The target is a bacterial arsenate reductase.

Target sequence: MSQPTLFGIPNCDTVRKARKWLDDQGLAHEFVDLRADTPSARKISEWLLAVGSERLVNRRSTTFKQLSEGDKAALEGGDTVSVLQAQPTLIKRPVLEWNDRVSVGFKAEEYGRLFNI

Starting binder sequence: QNPELEKELVKLLPKVYGQKRAGRKPDEAALRELAKYANDPKLMDRVEKRFMAAGYSQATFYNALLIVAAYAKSQ

A model of the two together, with the target as the first chain:
């Protein structure tokens, strides 16, 4: 069986909660630091297709609020991949890849469904 | 493999990417043609390689494909 992969920033509260939940369930996972190992354009594109920019983009961040109107419009469909790749902190965390599914953020109820627990 | 189709699709990609940021509309004929093939992963992998060999970025390729996917969904 493939191993789940979690993408995020190690010190982020939601990332820590997600990793603790997985550990508490005895579920091994790989962790990828979004700043140290920026996701490929293909990977970001796959996430956008799976969950949409509404779910993937962190609109509450100072980074988002400081974007130009052009960059904000790009996040809605024009140059979304380029903007997210240039500023990975715009990606909502964590991103979970498991069993050909993509999940964004952490909710224990959603993780329970994804892992059939 | 179809090198002529791959080359044709590479020529269409610049007609659809970056246009919304520039306040222009993507070329609809290019969108329609690209949409016929966007779900063929082996062909798109070869088109991507040619596109990058022509000097474009991988991010530009996937931005263009997201625009094509949105167009196809709206049809």
């Amino acid at each position: 069986m493939s191993q789940p992969t979690l993408f995020g920033i190690p010190n982020c509260d939601t990332v820590r909660k997600a990793r603790k939940w997985l550990d508490d369930q005895g579920l091994a996972h790989e962790f990828v630091d979004l700043r140290a190992d920026t996701p490929s354009a293909r990977k970001i594109s796959e996430w956008l297709l799976a969950v949409g920019s509404e779910r993937l983009v962190n609109r509450r961040s100072t980074t988002f609020k400081q974007l130009s109107e052009g960059d904000k419009a790009a996040l809605e469909g024009g140059d979304t991949v380029s903007v997210l790749q240039a500023q990975p902190t715009l990606i909502k965390r964590p991103v979970l890849e498991w069993n050909d599914r993509v999940s964004v953020g952490f909710k224990a109820e959603e993780y329970g469904r994804l892992f059939n627990i | 493999q179809n090198p002529e189709l791959e080359k044709e699709l590479v020529k269409l990609l610049p007609k659809v990417y970056g246009q919304k940021r520039a306040g222009r509309k993507p070329d609809e004929a290019a969108l329609r043609e690209l949409a016929k093939y966007a779900n063929d992963p082996k062909l798109m992998d070869r088109v991507e390689k040619r596109f990058m060999a022509a000097g474009y970025s991988q991010a530009t390729f996937y931005n263009a494909l997201l625009i094509v996917a949105a167009y196809a969904k709206s049809q």

All structures and binding effects here are predictions, not measurements, and may be mistaken.

## Round 1: D45L and Y62H

Swapping D45L and Y62H into the starting binder, our first parent, is expected to reduce affinity. In the parent, Asp45 on helix 3 forms a salt bridge with target Arg42, while Tyr62 on helix 4 lies against target Ala41, Arg42 and Ser45. The variant cannot be placed reliably on the target. Either the lost charge or the smaller ring could be responsible, and neither swap is kept.

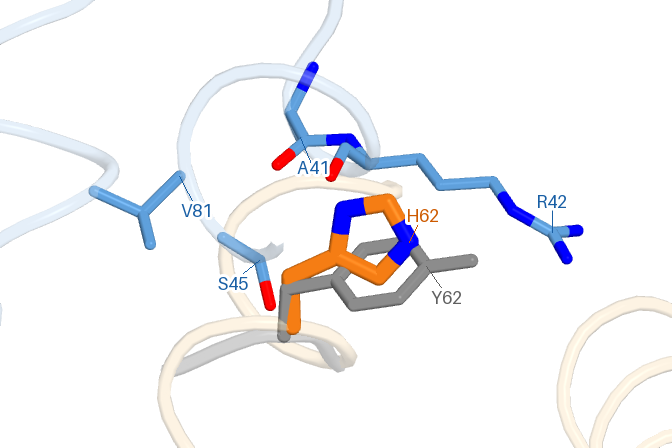
Y62H overlaid on the parent's pose, with the old side chain gray, the new one orange, and target Ala41, Arg42, Ser45 and Val81 blue. Dashes in these pictures mark polar contacts in a single prediction; some don't hold up in repeat predictions, and the text doesn't count them.

## Round 2: K42E and Q58E

Together, K42E and Q58E are computed to be neutral. Binder position 42, on helix 3, has no lasting contact either way, and Glu58 on helix 4 rests against target Ala41 as the glutamine does. Elsewhere, binder Tyr17 gains packing and a hydrogen bond with target Asp79, to no net benefit. The parent stays.

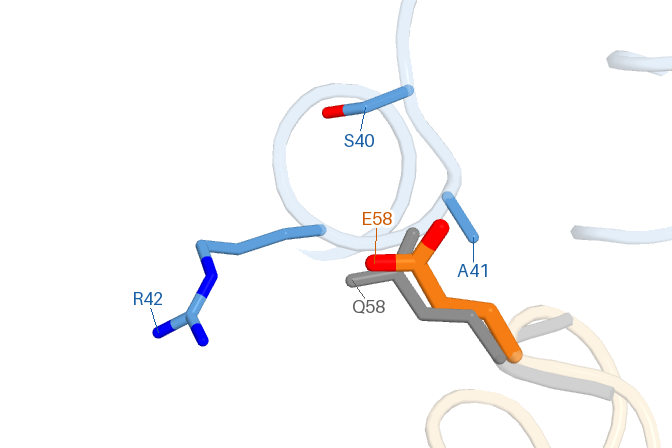
Q58E beside target Ser40, Ala41 and Arg42.

## Round 3: Y62D

With Y62D alone, the design is expected to be a weaker binder, and it is dropped. No dependable binding mode emerges. A short carboxylate probably cannot cover the surface that tyrosine occupies across target Ala41, Arg42 and Ser45, even with an arginine nearby to complement its charge.

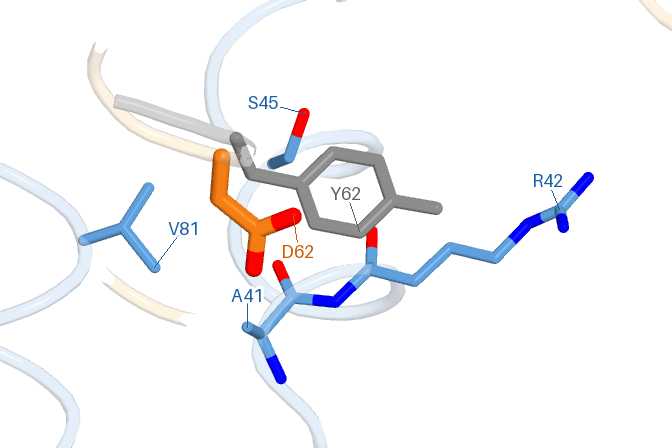
Y62D superimposed on the parent's pose, with target Ala41, Arg42, Ser45 and Val81.

## Round 4: R21L and A69G

The variant carrying R21L and A69G is inferior by the score and is set aside. The parent's Arg21, on helix 1, forms salt bridges with target Asp71 and Asp79, while its Ala69, on helix 4, only grazes target Leu49. The variant's placement is uncertain. Leucine cannot pair with acids, and glycine tends to loosen a helix, so both swaps may contribute.

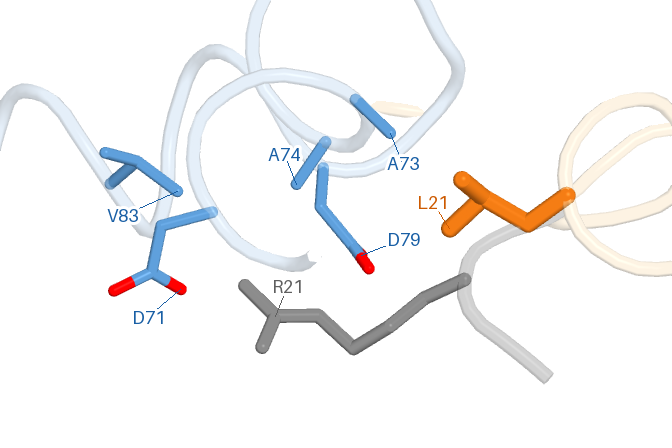
R21L with target Asp71, Ala73, Ala74, Asp79 and Val83.

## Round 5: G18H and K20R

G18H and K20R, both on helix 1, leave predicted affinity about the same. His18 gives up the glycine's glancing contact with target Asp79. Arg20 brushes target Glu76, as the lysine does, and also Gly77 and Gly78. Such light contacts seem to count for little. Binder Tyr17 again engages target Asp79, and the parent is retained.

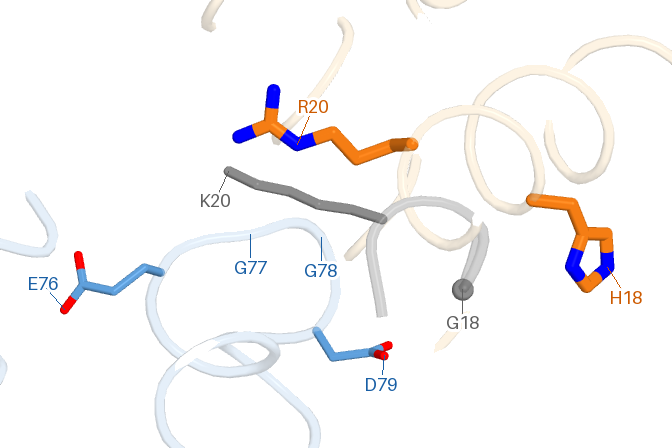
K20R and G18H near target Glu76, Gly77, Gly78 and Asp79.

## Round 6: K20R and Y62Q

Pairing K20R with Y62Q is computed to be unfavorable, so the parent stands. The model finds no convincing arrangement of the complex. Since K20R is tolerated in round 5, suspicion falls on Gln62, which lacks the flat ring that tyrosine lays against target Ala41, Arg42 and Ser45.

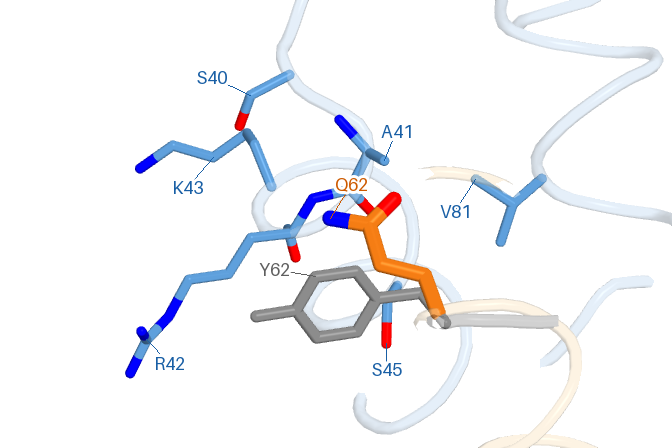
Y62Q overlaid on the parent's pose, near target residues including Ala41, Arg42, Ser45 and Val81.

## Round 7: Y37H and D40N

The design with Y37H and D40N is superior by the score and becomes the parent. Neither binder position, 37 on helix 2 or 40 in a loop, holds a contact with the target before or after. Binder Tyr17 gains packing and a hydrogen bond with target Asp79, but it also does so in the neutral rounds 2 and 5. The contacts therefore do not explain this gain.

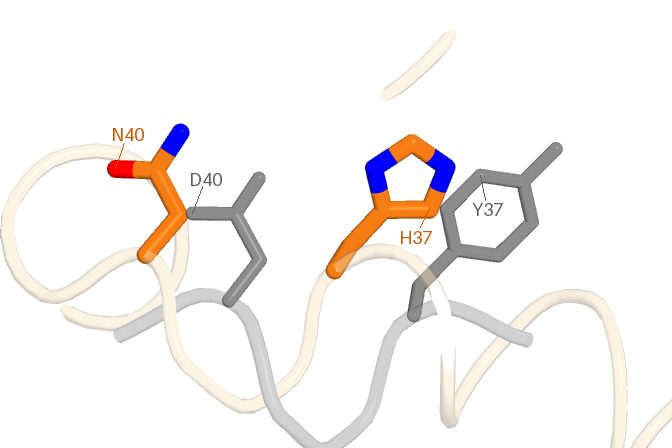
Y37H and D40N, with no target residue near enough to show.

## Round 8: Y62Q and L66F

Y62Q combined with L66F is expected to reduce affinity sharply, and both are discarded. In the new parent, Tyr62 hydrogen-bonds to target Arg42 in addition to its packing, and Leu66, a turn along helix 4, nestles against target Leu48 and Leu49. The variant has no reliable docking. Losing the tyrosine is a likely cause, and phenylalanine may also crowd the target's leucines.

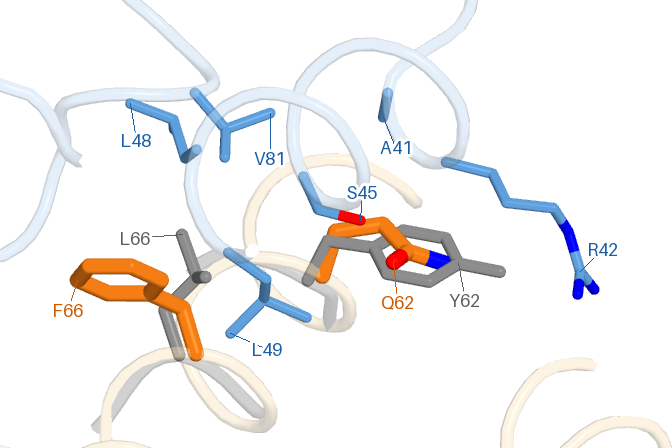
Y62Q and L66F placed on the parent's pose, with target Ala41, Arg42, Ser45, Leu48, Leu49 and Val81.

## Round 9: K73L

K73L is level with the parent by the score and is not adopted. Near the end of binder helix 4, neither lysine nor leucine stays in contact with the target, so the added hydrophobic surface apparently goes unused.

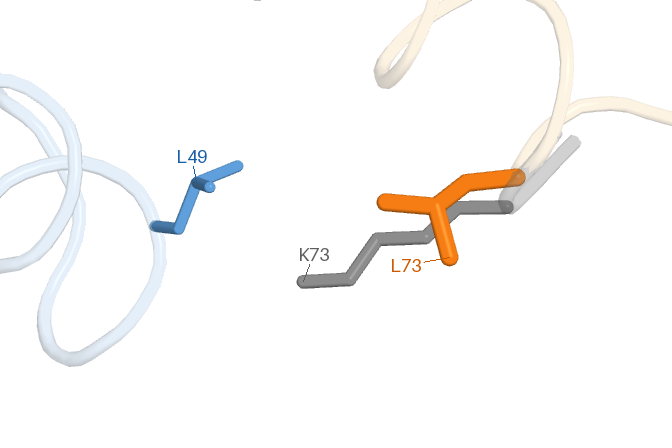
K73L shown with target Leu49.

## Round 10: R21V and E48D

R21V and E48D together are computed to be strongly unfavorable and are left behind. The parent's Arg21 lies against target Asp79 and forms a salt bridge with it, while its Glu48, on helix 3, pairs with target Arg42. The variant's position cannot be trusted. Valine removes a charge and aspartate shortens the acid's reach, so either pairing, or both, may suffer.

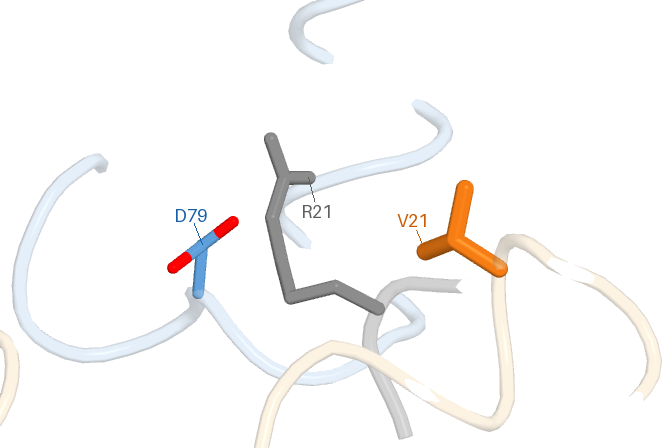
R21V superimposed on the parent's pose beside target Asp79.

## Round 11: N63D

The single swap N63D, on helix 4, is expected to enhance affinity greatly, and it is carried forward. Asn63 already sits against target Gly78, Asp79 and Val81, with hydrogen bonds to Asp79, Ser82 and the backbone of Thr80 and Val81. Asp63 loses the bond to target Asp79, keeps the rest, and adds one to the backbone of target Ser82.

Target Thr80 to Ser82 form the start of a helix, where exposed backbone NH groups and the helix dipole suit a negative charge. The carboxylate probably caps this helix, gaining enough to outweigh the repulsion from nearby target Asp79.

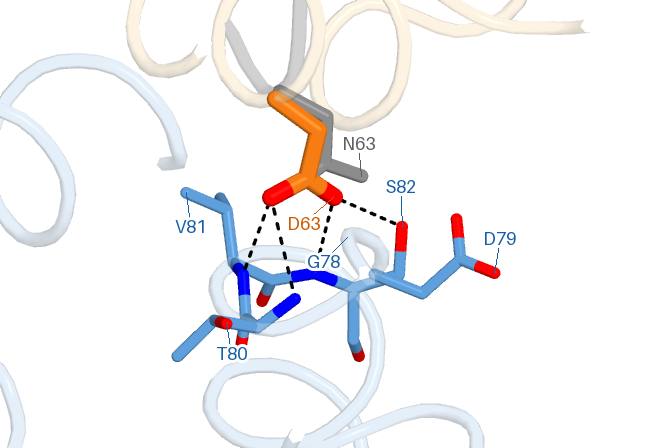
N63D among target Gly78, Asp79, Thr80, Val81 and Ser82.

## Round 12: Y17R and Y62E

With Y17R and Y62E, the design is expected to be a much weaker binder, and the parent remains. The parent's Tyr17, on helix 1, touches and hydrogen-bonds to target Asp79, and its Tyr62 now reaches target Val81 as well as Ala41, Arg42 and Ser45. The variant yields no credible complex. That fits the earlier losses of Tyr62, although this round alone cannot separate the swaps.

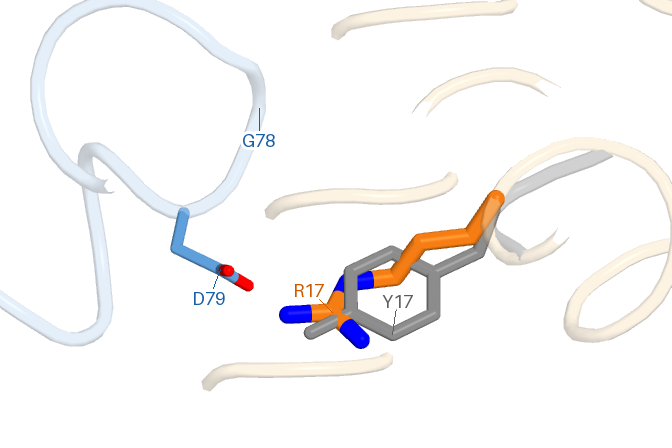
Y17R overlaid on the parent's pose, with target Gly78 and Asp79.

## Round 13: D63A

D63A is far inferior by the score and is rejected. Alanine's methyl group cannot accept the hydrogen bonds that Asp63 receives from target Thr80, Val81 and Ser82, and the binder no longer docks with any certainty. This supports the idea that the helix cap anchors the interface.

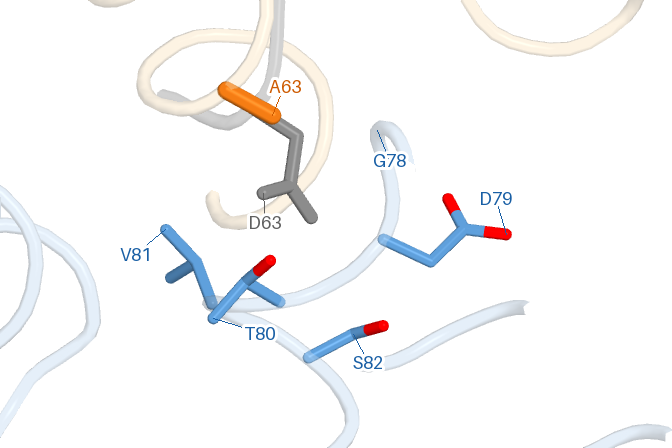
D63A facing the target segment from Gly78 to Ser82.

## Round 14: A59M

A59M, on helix 4, is computed to be highly unfavorable, so alanine stays. Ala59 fits against target Ser82, one turn from binder Asp63. With methionine, the bound arrangement is poorly defined. The longer side chain plausibly needs more room than this close approach allows.

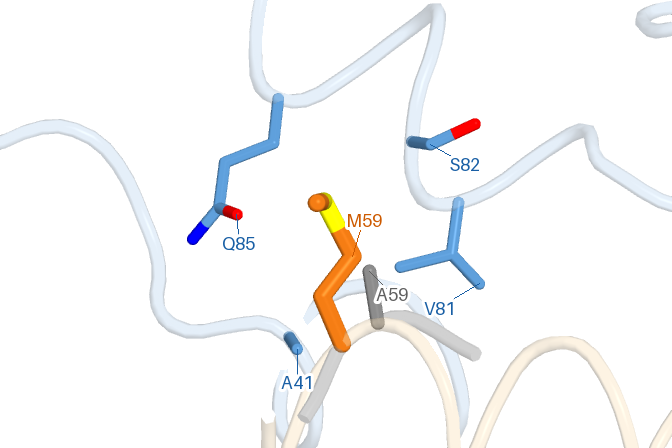
A59M with target Ala41, Val81, Ser82 and Gln85.

## Round 15: Q58F and D63T

Introducing Q58F and D63T is expected to reduce affinity substantially, and neither is kept. The parent's Gln58 leans on target Ala41, and its Asp63 bonds to the target backbone from Thr80 to Ser82. The variant has no trustworthy placement. Threonine, neutral and branched, is probably a poor substitute for the carboxylate, though the phenylalanine's share is unknown.

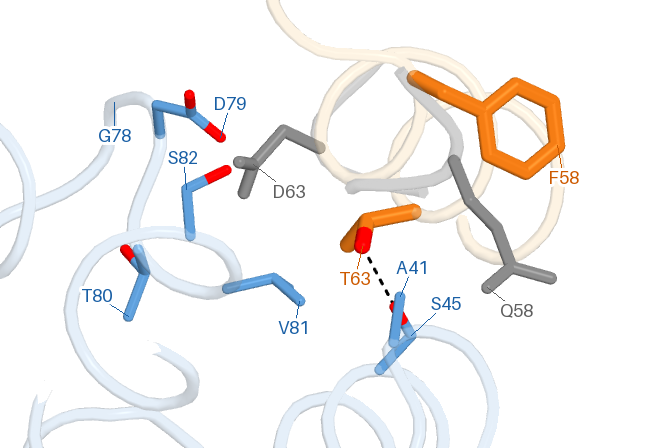
D63T and Q58F with target Ala41, Ser45 and Gly78 through Ser82.

## Round 16: E48Y and D63Q

The E48Y and D63Q variant is markedly inferior by the score, leaving the parent in place. Tyr48 has no lasting contact to replace the salt bridge with target Arg42. Gln63 still meets target Gly78 and Asp79 and bonds to the backbone of Thr80 and Val81, but it loses the Val81 packing and the bonds to Ser82. A longer, neutral amide seems to cap the helix only partly, and the missing salt bridge may add to the cost.

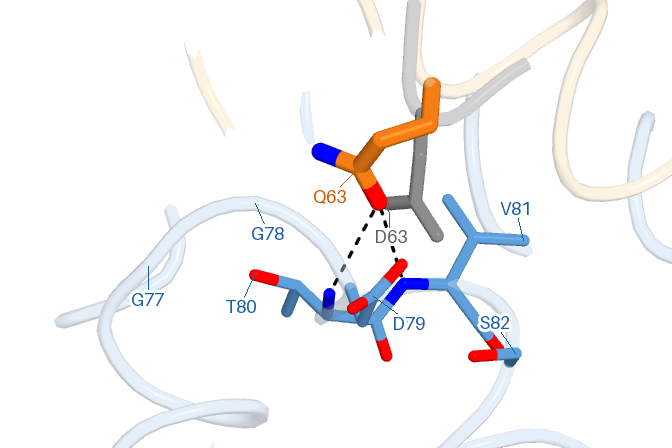
D63Q alongside target Gly77 through Ser82.

## Round 17: Y17R and G18E

Y17R with G18E is expected to give a stronger binder, and this becomes the parent. Arg17 exchanges the tyrosine's hydrogen bond and packing with target Asp79 for a salt bridge, while binder position 18 remains without a stable contact. Charge pairing is the natural explanation, though neither swap is tested alone. The result also points to Y62E as the main problem in round 12.

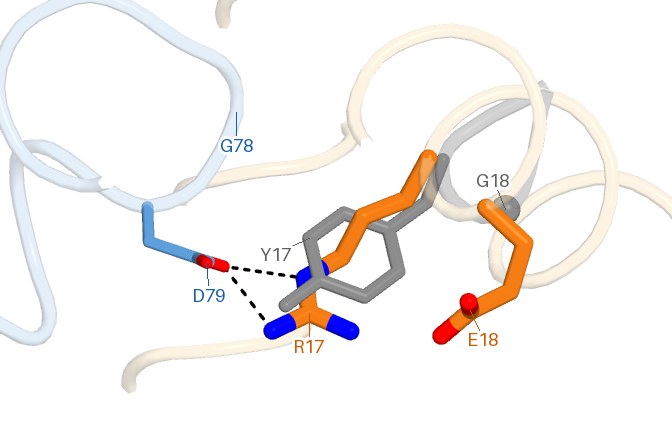
Y17R and G18E near target Gly78 and Asp79.

## Round 18: A59L

A59L is computed to be very unfavorable and is dropped. Leucine meets target Val81 and Gln85 in place of alanine's partner, Ser82, and binder Gln58 loses touch with target Ala41. As with methionine, the extra bulk appears to keep helix 4 from seating closely.

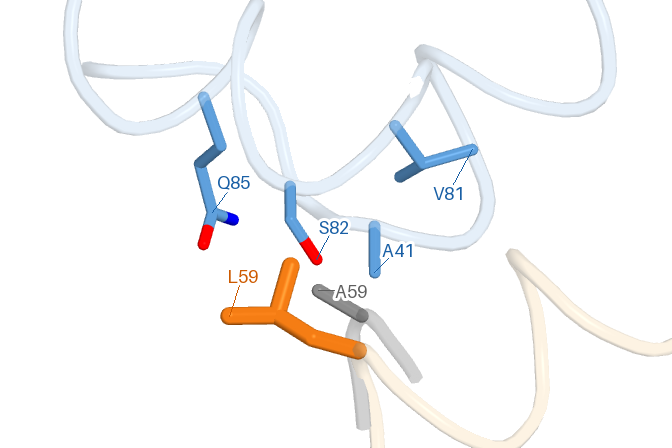
A59L among target Ala41, Val81, Ser82 and Gln85.

## Round 19: R17K and L66M

R17K and L66M are expected to leave affinity essentially unchanged, and the parent is kept. Lys17 preserves the salt bridge to target Asp79. Met66 still covers target Leu48 and Leu49 and extends to Ser45, while binder Lys20 and Ile67 come against target Gly78. Both swaps conserve the local chemistry, and the added contacts bring no evident advantage.

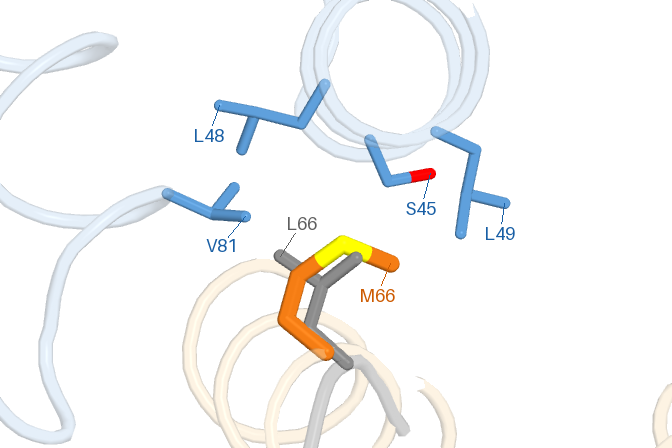
L66M with target Ser45, Leu48, Leu49 and Val81.

## The resulting design and what the target wants

The best design is the one from round 17. It carries Y17R, G18E, Y37H, D40N and N63D, is far superior to the start by the score, and has a confidently predicted interface.

Final binder sequence: QNPELEKELVKLLPKVREQKRAGRKPDEAALRELAKHANNPKLMDRVEKRFMAAGYSQATFYDALLIVAAYAKSQ

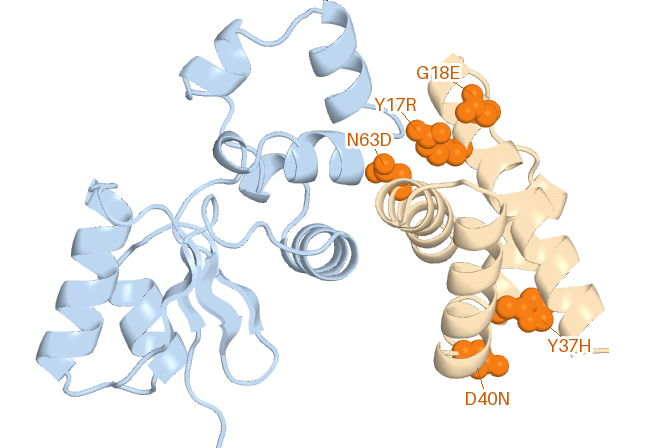
The whole final complex, with the target pale blue, the binder pale orange, and side chains that differ from the start as orange spheres.

The predictions favor an interface built around binder helix 4. Position 63 is best as aspartate, accepting hydrogen bonds from the start of the target helix at Thr80 to Ser82. Asparagine and alanine fare much worse, as do the paired swaps containing threonine or glutamine. Binder position 62 favors tyrosine, spread across target Ala41, Arg42, Ser45 and Val81, and every variant with a smaller polar or acidic residue there loses ground.

Binder position 59 should stay small against target Ser82, avoiding methionine and leucine. At binder position 66, leucine or methionine suits target Leu48 and Leu49, while phenylalanine cannot be judged apart from the accompanying loss of Tyr62. Binder position 58 accepts glutamine or glutamate against target Ala41.

Around this core, the predictions favor complementary charges, although the evidence comes from paired swaps. The binder's Arg21 and an arginine or lysine at position 17 face target Asp79, and its Asp45 and Glu48 face target Arg42. Trading these charges for hydrophobic side chains is best avoided.